Client: The target is coenzyme PQQ synthesis protein D (PqqD) from Spirochaetota, possibly one domain of it: MIKLHSGLGLSEIDGETVILDSRSGRYYALNGTGSRMLALVLEKGSVAAMLEAMSAEYDVPEDVLAKDWDTLRKELSSRNLLESGA

The starting minibinder, 92 residues long, is: SEEERIQRAVDELGLGLVRPIKKEKVSEDYSEKQVNKIVKAMKKILPEKLKEYGHEDLIPLVSNISFDPETLKVIFKLGGQEYYLEREDINV

Predicted complex (target, then binder):
Amino acid sequence: MIKLHSGLGLSEIDGETVILDSRSGRYYALNGTGSRMLALVLEKGSVAAMLEAMSAEYDVPEDVLAKDWDTLRKELSSRNLLESGA
Amino acid sequence: SEEERIQRAVDELGLGLVRPIKKEKVSEDYSEKQVNKIVKAMKKILPEKLKEYGHEDLIPLVSNISFDPETLKVIFKLGGQEYYLEREDINV
């Protein structure tokens, strides 16, 4: 179960996701598949469900998408953007 | 006072004050469409965060939200001073 830190501000505009971390005054911008992956995993609450949806939408094998997700997840985690226990 | 409430919001949002300092260039091309998306997103996020911290009355004092493609900062005015939010990259 994936959940963003509760203190973040988030908005998705036309395939781009902007995240404001008010703890530090830093913002992040995701686009392309990274933005879509994040939106879907938050919506569906399941990495498996997100990967299935992404694979169907982009006609890309799930194992490729799983690697992309693992990279994104690690980046989000290293910046303390994910809730613990998610 | 309004000035004290503005300073409290600045502290709670981690805002940096815009000052005349040496710019650090970032080598990225941004289309007008991409710039508009970032600005539109911040126009939604900043009022929501102000409201969350109990500063809904300061929302009308936020103006001139813009994006500087040279530094990748989002810059805006709050109560007569300019502040910024710093871009951080995510490697995907």

Where do they meet?

Consultant: Mainly on the target's strands. The binder's second helix covers target Ile13, Val18 and Leu20, while binder Glu86 and Glu88 pair with the backbone at target Gly25 and Tyr27. The binder's tail reaches the target helix bearing Leu72, Glu75 and Arg79. All structures and outcomes here are computed, not measured.

Client: Rate L46Q/K73A as positive, negative or null for predicted affinity.

Consultant: Strongly negative, most likely. Binder Leu46, in the second helix, only grazes target Leu20, and Lys73, in the second strand, grazes target Tyr27. The variant has no reliable bound pose. Losing a hydrophobic leucine may unsettle the binder's fold, but such slight contacts cannot explain the result.

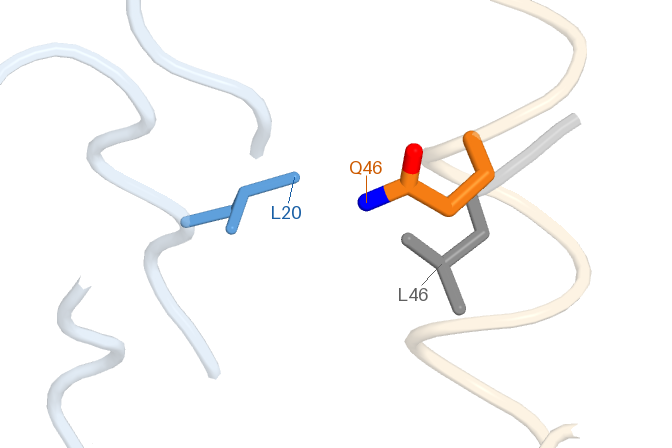
L46Q near target Leu20, with the old side chain gray, the new one orange and target residues blue. Each close-up shows one of several predicted models, with close polar atoms joined by dashes; the discussion ignores those that don't recur across predictions.

Client: Is R87H/D89A predicted to bind more strongly than the running best, still the starting design?

Consultant: Yes, stronger, and it carries forward. Binder His87 lies against target Tyr27 as arginine did, and Ala89 keeps the backbone hydrogen bond to target Arg79, so neither contact needs the original charge. Binder Ile38, Glu86 and Val92 newly touch target Ala29, Arg26 and Thr71, respectively, suggesting a closer fit.

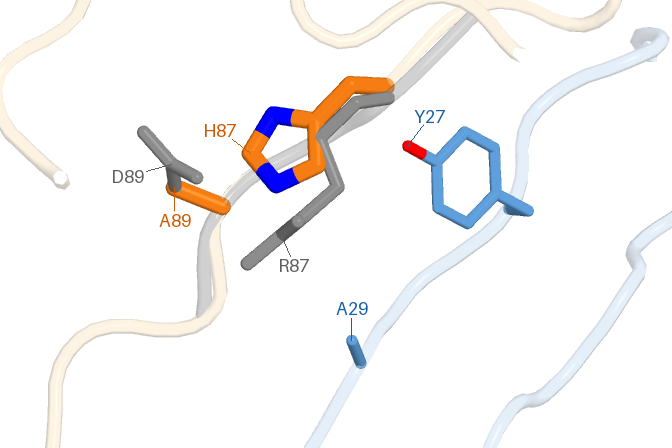
R87H/D89A with target Tyr27 and Ala29.

Client: Suppose someone swaps in I21Q/K49Q/E88D. Is that an upgrade for binding?

Consultant: Yes, a predicted upgrade, and the new running best. In the second helix, Gln49 trades lysine's hydrogen bond to target Gly7 for one to Ser22, and packs against Gly9 and Leu20. Binder Tyr53 switches the opposite way, and binder Leu13 gains contact with target Ser22 and backbone pairing with Gly25. Asp88 keeps the salt bridge to target Arg26, while position 21 stays off the interface. The rearrangement may help, but no single mutation can take credit.

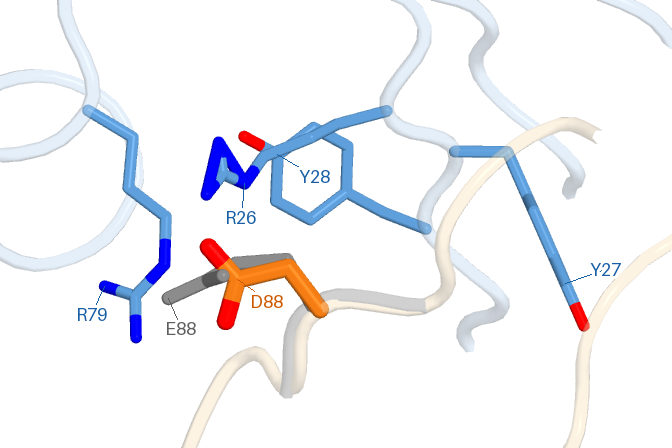
E88D with target Arg26, Tyr27, Tyr28 and Arg79.

Client: Should M42F/D88E be considered a downgrade from the running best?

Consultant: Yes, a predicted downgrade. Binder Met42 touches target Tyr27; phenylalanine also reaches Val18 and Leu20, but binder Ile38 loses target Tyr27 and Ala29. The rigid ring may crowd its helical neighbor away. Glu88 keeps aspartate's contacts.

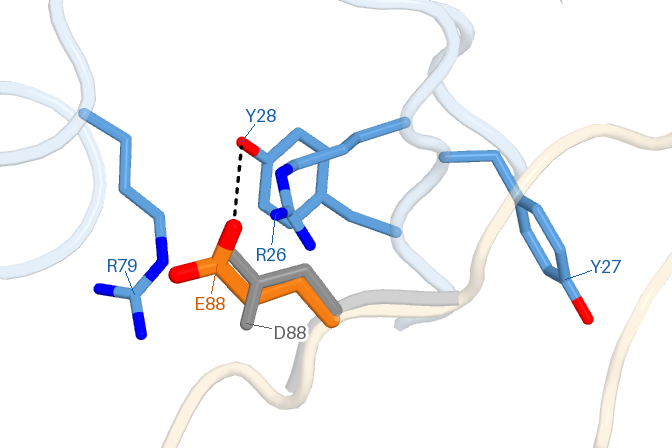
D88E beside target Arg26, Tyr27, Tyr28 and Arg79.

Client: How does E24K/K44N/D88E rate for affinity?

Consultant: Null, most likely, so the running best stays. Binder Lys44 only brushes target Ser11, whereas the shorter asparagine hydrogen-bonds to it. Glu88 adds packing against target Arg26, but binder Gln49 loses target Leu20, perhaps offsetting the gains. Loop position 24 makes no lasting contact either way.

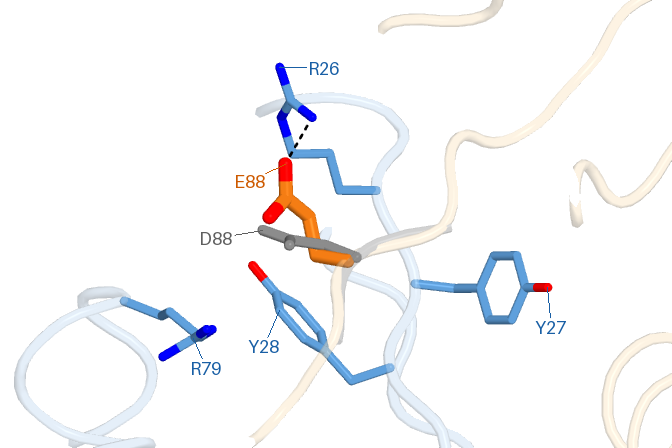
D88E with target Arg26, Tyr27, Tyr28 and Arg79.

Client: Is G16K/K73R/D88E a stronger binder than the running best?

Consultant: No, equivalent in the prediction. Lys16 gives a previously uninvolved loop position a hydrogen bond to the backbone of target Ser24, and binder Gly14 pairs with target Ser22. However, binder Leu13 loses target Gly25, and Gln49 loses target Leu20. Arg73 stays clear of the target and Glu88 matches aspartate, so this looks like an even exchange.

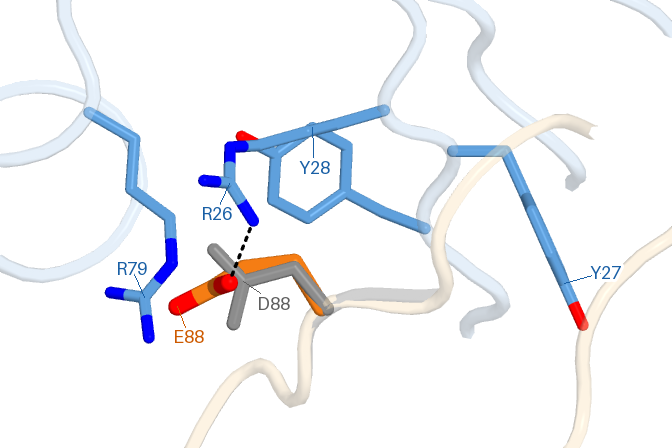
D88E near target Arg26, Tyr27, Tyr28 and Arg79.

Client: Suppose K44N/S66T goes in. Would binding improve?

Consultant: No, the prediction is more of a wash. Binder Asn44 again bonds to the hydroxyl-bearing target Ser11, and Gln49 again loses target Leu20. Position 66, in the first strand, has no steady contact as serine or threonine. An extra hydrogen bond need not pay off, since both partners must give up bonds to water.

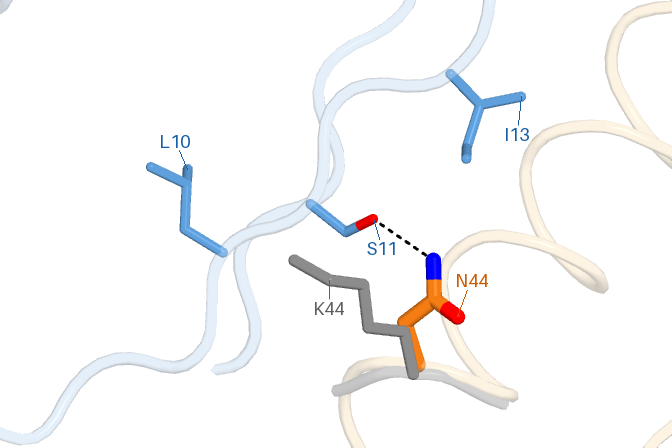
K44N with target Leu10, Ser11 and Ile13.

Client: Does K44N/D88E count as a downgrade?

Consultant: No, essentially a lateral move in predicted binding. Binder Asn44 bonds to target Ser11, and Gln49 loses target Leu20. The longer Glu88 forms salt bridges with both target Arg26 and Arg79, yet the second bridge brings no evident net gain.

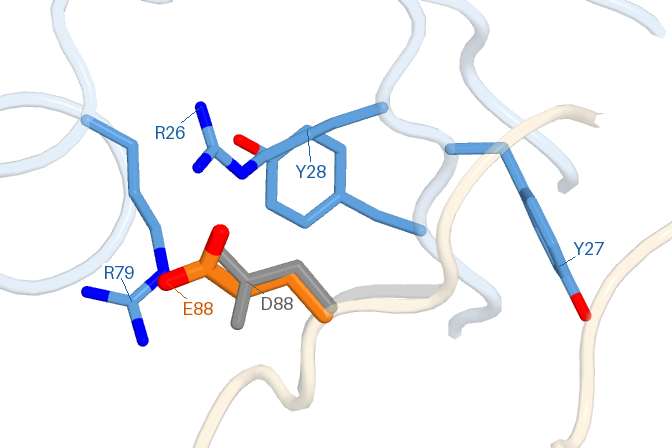
D88E with target Arg26, Tyr27, Tyr28 and Arg79.

Client: Rate P20K/K44N/D88E for predicted affinity.

Consultant: Positive, most likely, and it becomes the running best. Binder Asn44 bonds to target Ser11, Glu88 packs against and bridges to target Arg26, and Gln49 loses target Leu20. Since K44N/D88E alone is neutral, the difference points to P20K. Neither proline nor lysine at this loop position holds the target, so contacts don't explain it. Removing proline might let the loop relax.

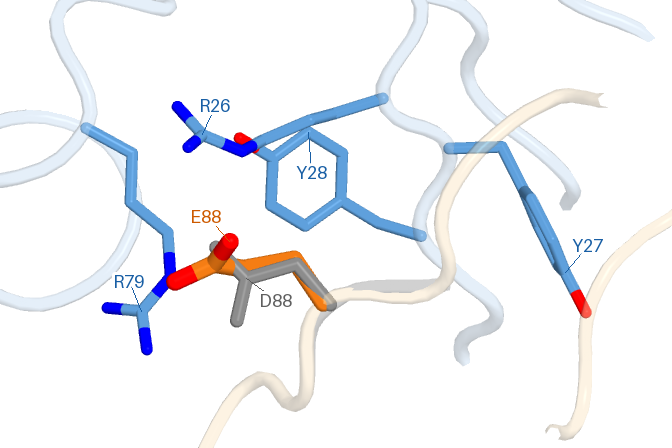
D88E beside target Arg26, Tyr27, Tyr28 and Arg79.

Client: Is G14A/N44V/N91Q stronger than that running best?

Consultant: No, it is predicted to be much weaker. Binder Gly14 skims the target's Ser22 to Gly25 turn. Alanine presses on Ser24, and neighboring binder Leu13 loses target Ser22 and Gly25, suggesting little room there. Val44 exchanges the hydrogen bond with target Ser11 for packing on Ile13, and Gln91 loses the backbone bond to target Glu75. Any of these could contribute.

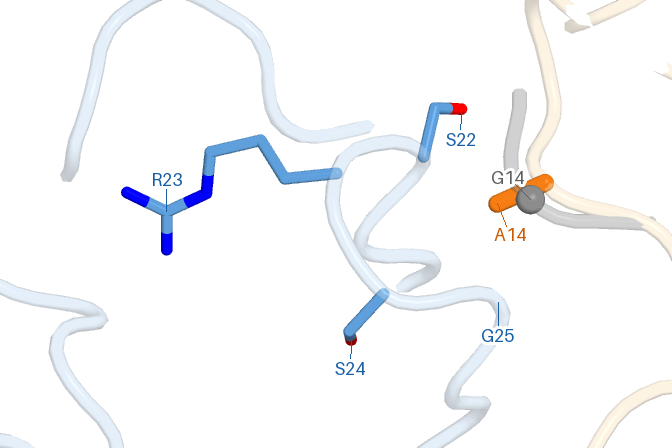
G14A with target Ser22, Arg23, Ser24 and Gly25.

Client: Suppose we swap in E12V/E86H/N91F. Is that an upgrade?

Consultant: No, a predicted downgrade. His86 preserves the pairing with target Gly25 and Tyr27, which uses backbone atoms, but removes a negative charge beside target Arg26. In the tail, Phe91 gives up the bond to target Glu75 and merely brushes Leu72. Val12, like glutamate, scarcely reaches the target, and binder Leu13 loses its Gly25 pairing.

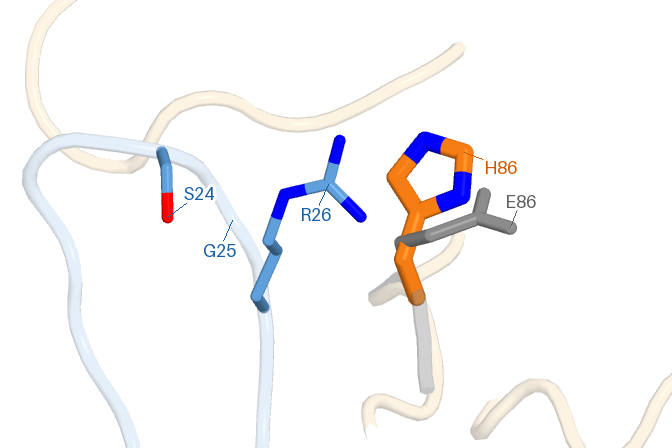
E86H with target Ser24, Gly25 and Arg26.

Client: Should G14F/L46A/E88K be considered a downgrade?

Consultant: Yes, a large one in the prediction. Binder Lys88 replaces a salt bridge with a positive charge near target Arg26 and Arg79, which probably repel it, although backbone pairing survives. Phe14 packs on target Ser22 while binder Leu13 loses its hold on that turn. Ala46 gives up a faint contact with target Leu20. A new bridge from binder Glu86 to target Arg26 does not rescue the variant.

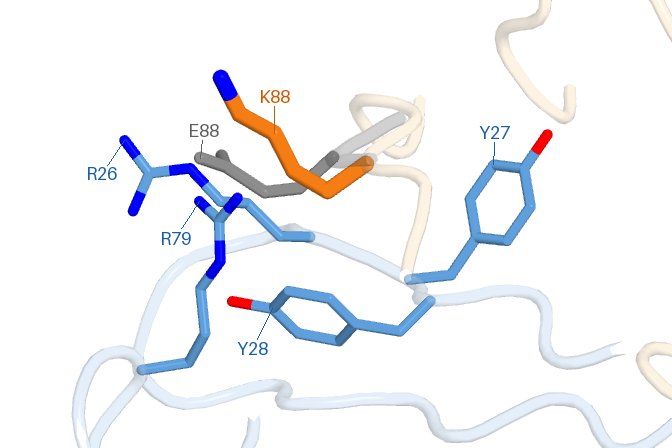
E88K with target Arg26, Tyr27, Tyr28 and Arg79.

Client: Is E52A/Q81E positive, negative or null for affinity?

Consultant: Null, most likely. Binder positions 52, in the second helix, and 81, in the third strand, make no lasting target contact before or after. Moving a negative charge between them leaves the interface as it is.

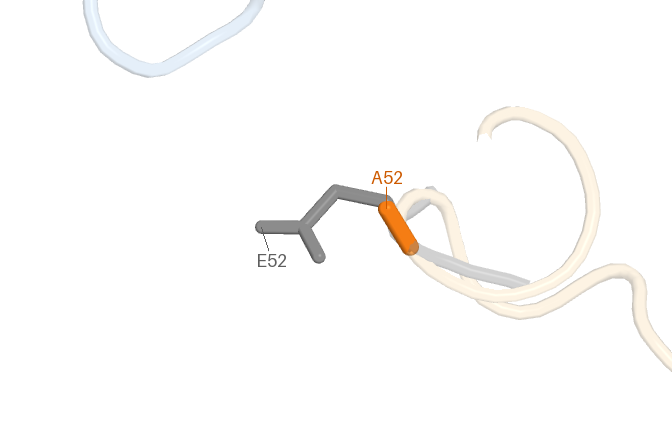
E52A, with no target residue close enough to show.

Client: Does K37R/Q49N/F67H bind more strongly than the running best?

Consultant: No, it is expected to be weaker. Binder Arg37 forms salt bridges with target Asp14 and Glu16, but drops lysine's bond to the Asp14 backbone. The shorter Asn49 keeps target Ser22 and loses Gly9. His67 hydrogen-bonds to target Tyr27, which phenylalanine only brushes. Meanwhile, binder Leu13 and Asn91 lose their backbone bonds, and these losses may outweigh the new polar contacts.

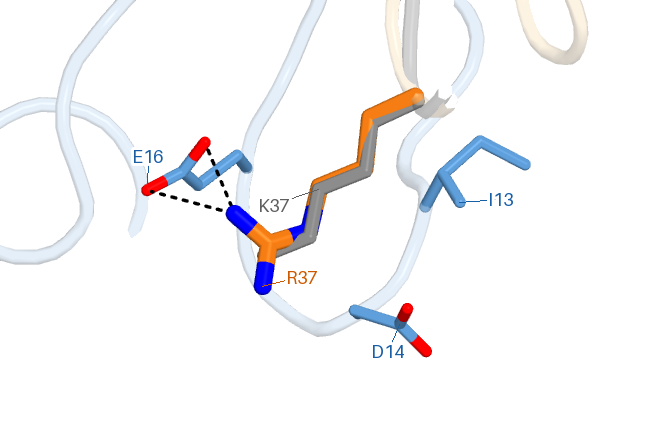
K37R with target Ile13, Asp14 and Glu16.

Client: Suppose someone tries G14T/N44Q/V74K. Would that be an upgrade?

Consultant: No, a steep predicted downgrade, with no dependable pose. In the running best, binder Val74 packs against target Tyr27, Gly14 lies by the target's turn and Asn44 bonds to target Ser11. Lysine may put a charge in a hydrophobic spot and threonine may crowd the turn, but their effects cannot be separated from that of the longer Gln44.

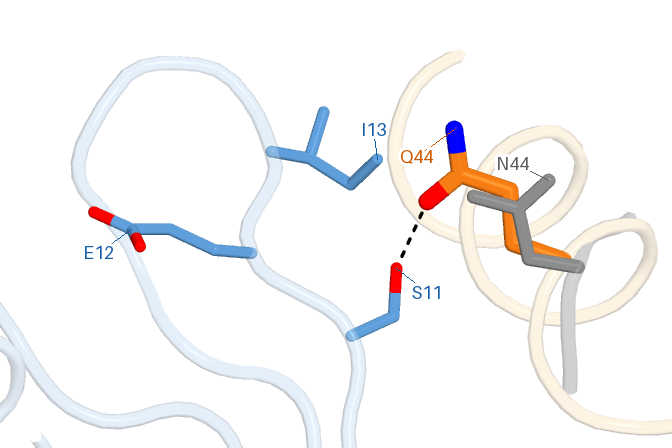
N44Q with target Ser11, Glu12 and Ile13.

Client: Would you call E12H/L85F/E88R a downgrade?

Consultant: Yes, predicted binding falls sharply. Binder Arg88 faces target Arg26 with like charge instead of a salt bridge, echoing Lys88. Phe85 covers target Leu20 and Gly25 as leucine does, adding bulk without new partners, and His12 still only grazes target Ser22. Binder Leu13 again lets go of the turn. Repulsion is a plausible cause, though not an isolated one.

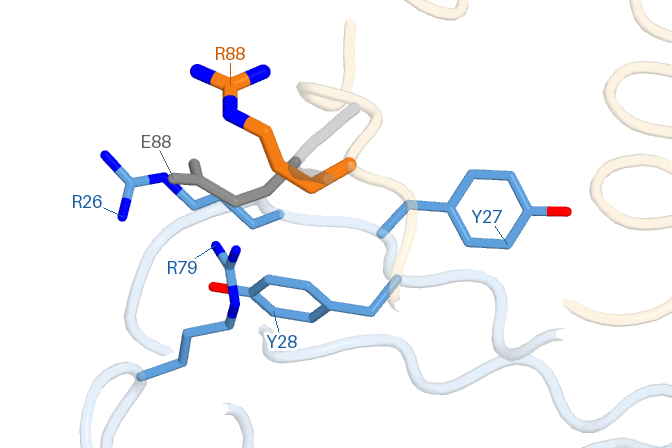
E88R with target Arg26, Tyr27, Tyr28 and Arg79.

Client: Rate V74G/E86D/E88D for predicted affinity.

Consultant: Strongly negative, most likely. Gly74 removes the side chain that supports target Tyr27, and glycine tends to destabilize strands. Asp86 keeps glutamate's contacts, while Asp88 bridges to target Arg79 instead of Arg26. Binder Leu13 also loses the turn. Aspartate at 88 works in an earlier running best, so I suspect the lost valine more.

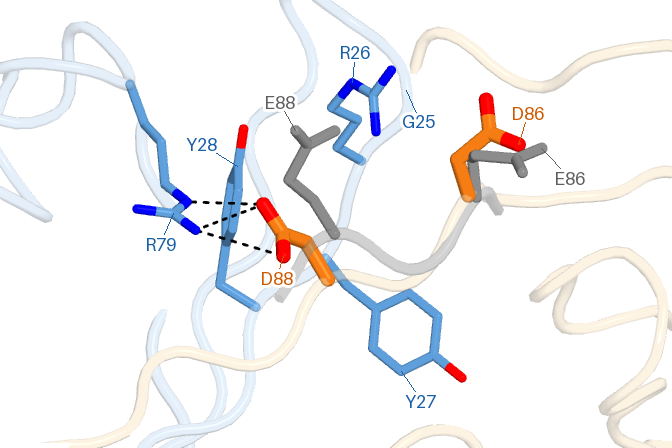
E86D/E88D with target Gly25, Arg26, Tyr27, Tyr28 and Arg79.

Client: Is D11E/M42F stronger than the running best?

Consultant: No, weaker by prediction. Position 11, in the first helix, stays off the target. Phe42 again adds target Val18 and Leu20, and binder Ile38 again loses target Tyr27. Binder Leu13 also loses target Gly25, and Lys37 loses target Glu16. Two setbacks with different accompanying mutations suggest that flexible methionine fits better.

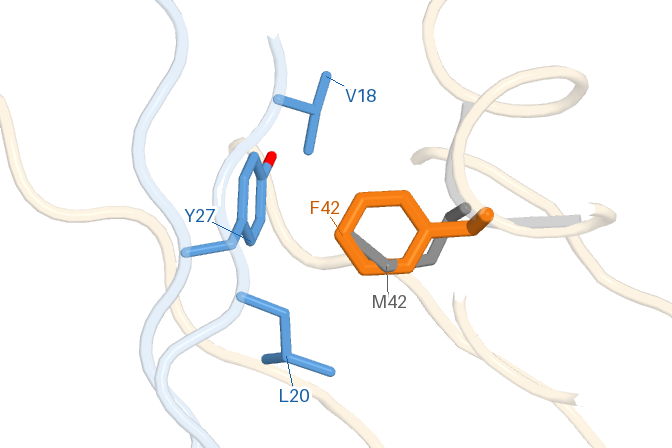
M42F with target Val18, Leu20 and Tyr27.

Client: Which design comes out best overall?

Consultant: The P20K/K44N/D88E variant. It differs from the start by P20K/I21Q/K44N/K49Q/R87H/D89A, with position 88 back at glutamate. It is predicted to bind far better than the start, and its interface is modelled with confidence.

Its sequence is: SEEERIQRAVDELGLGLVRKQKKEKVSEDYSEKQVNKIVKAMKNILPEQLKEYGHEDLIPLVSNISFDPETLKVIFKLGGQEYYLEHEAINV

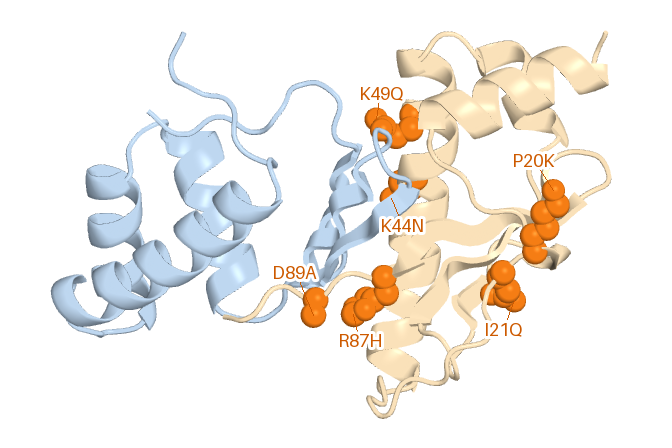
The final complex, with the target pale blue, the binder pale orange and side chains that differ from the start as orange spheres.

Client: What does this target want from a binder?

Consultant: The predictions favor backbone pairing from binder positions 86 and 88 to target Gly25 and Tyr27, with an acidic side chain at 88 facing Arg26. Around target Tyr27, they favor the binder's hydrophobic Ile38, Met42 and Val74, alongside His87. Binder Ala41, Ile45 and Leu85 cover target Val18 and Leu20, and Lys37 meets the target's Ile13 to Glu16 stretch, though these needs are less well tested.

At the edges, the favored design has binder Leu13 and a small Gly14 against the target's turn, polar Asn44 and Gln49 facing target Ser11 and Ser22, and Ile90, Asn91 and Val92 along the target helix.

The predictions argue against positive charge at 88, an aromatic ring at 42, side chains at 14, and giving up Leu46 or Val74, although each warning comes from combined mutations. They also caution against adding contacts at the expense of existing packing and backbone bonds.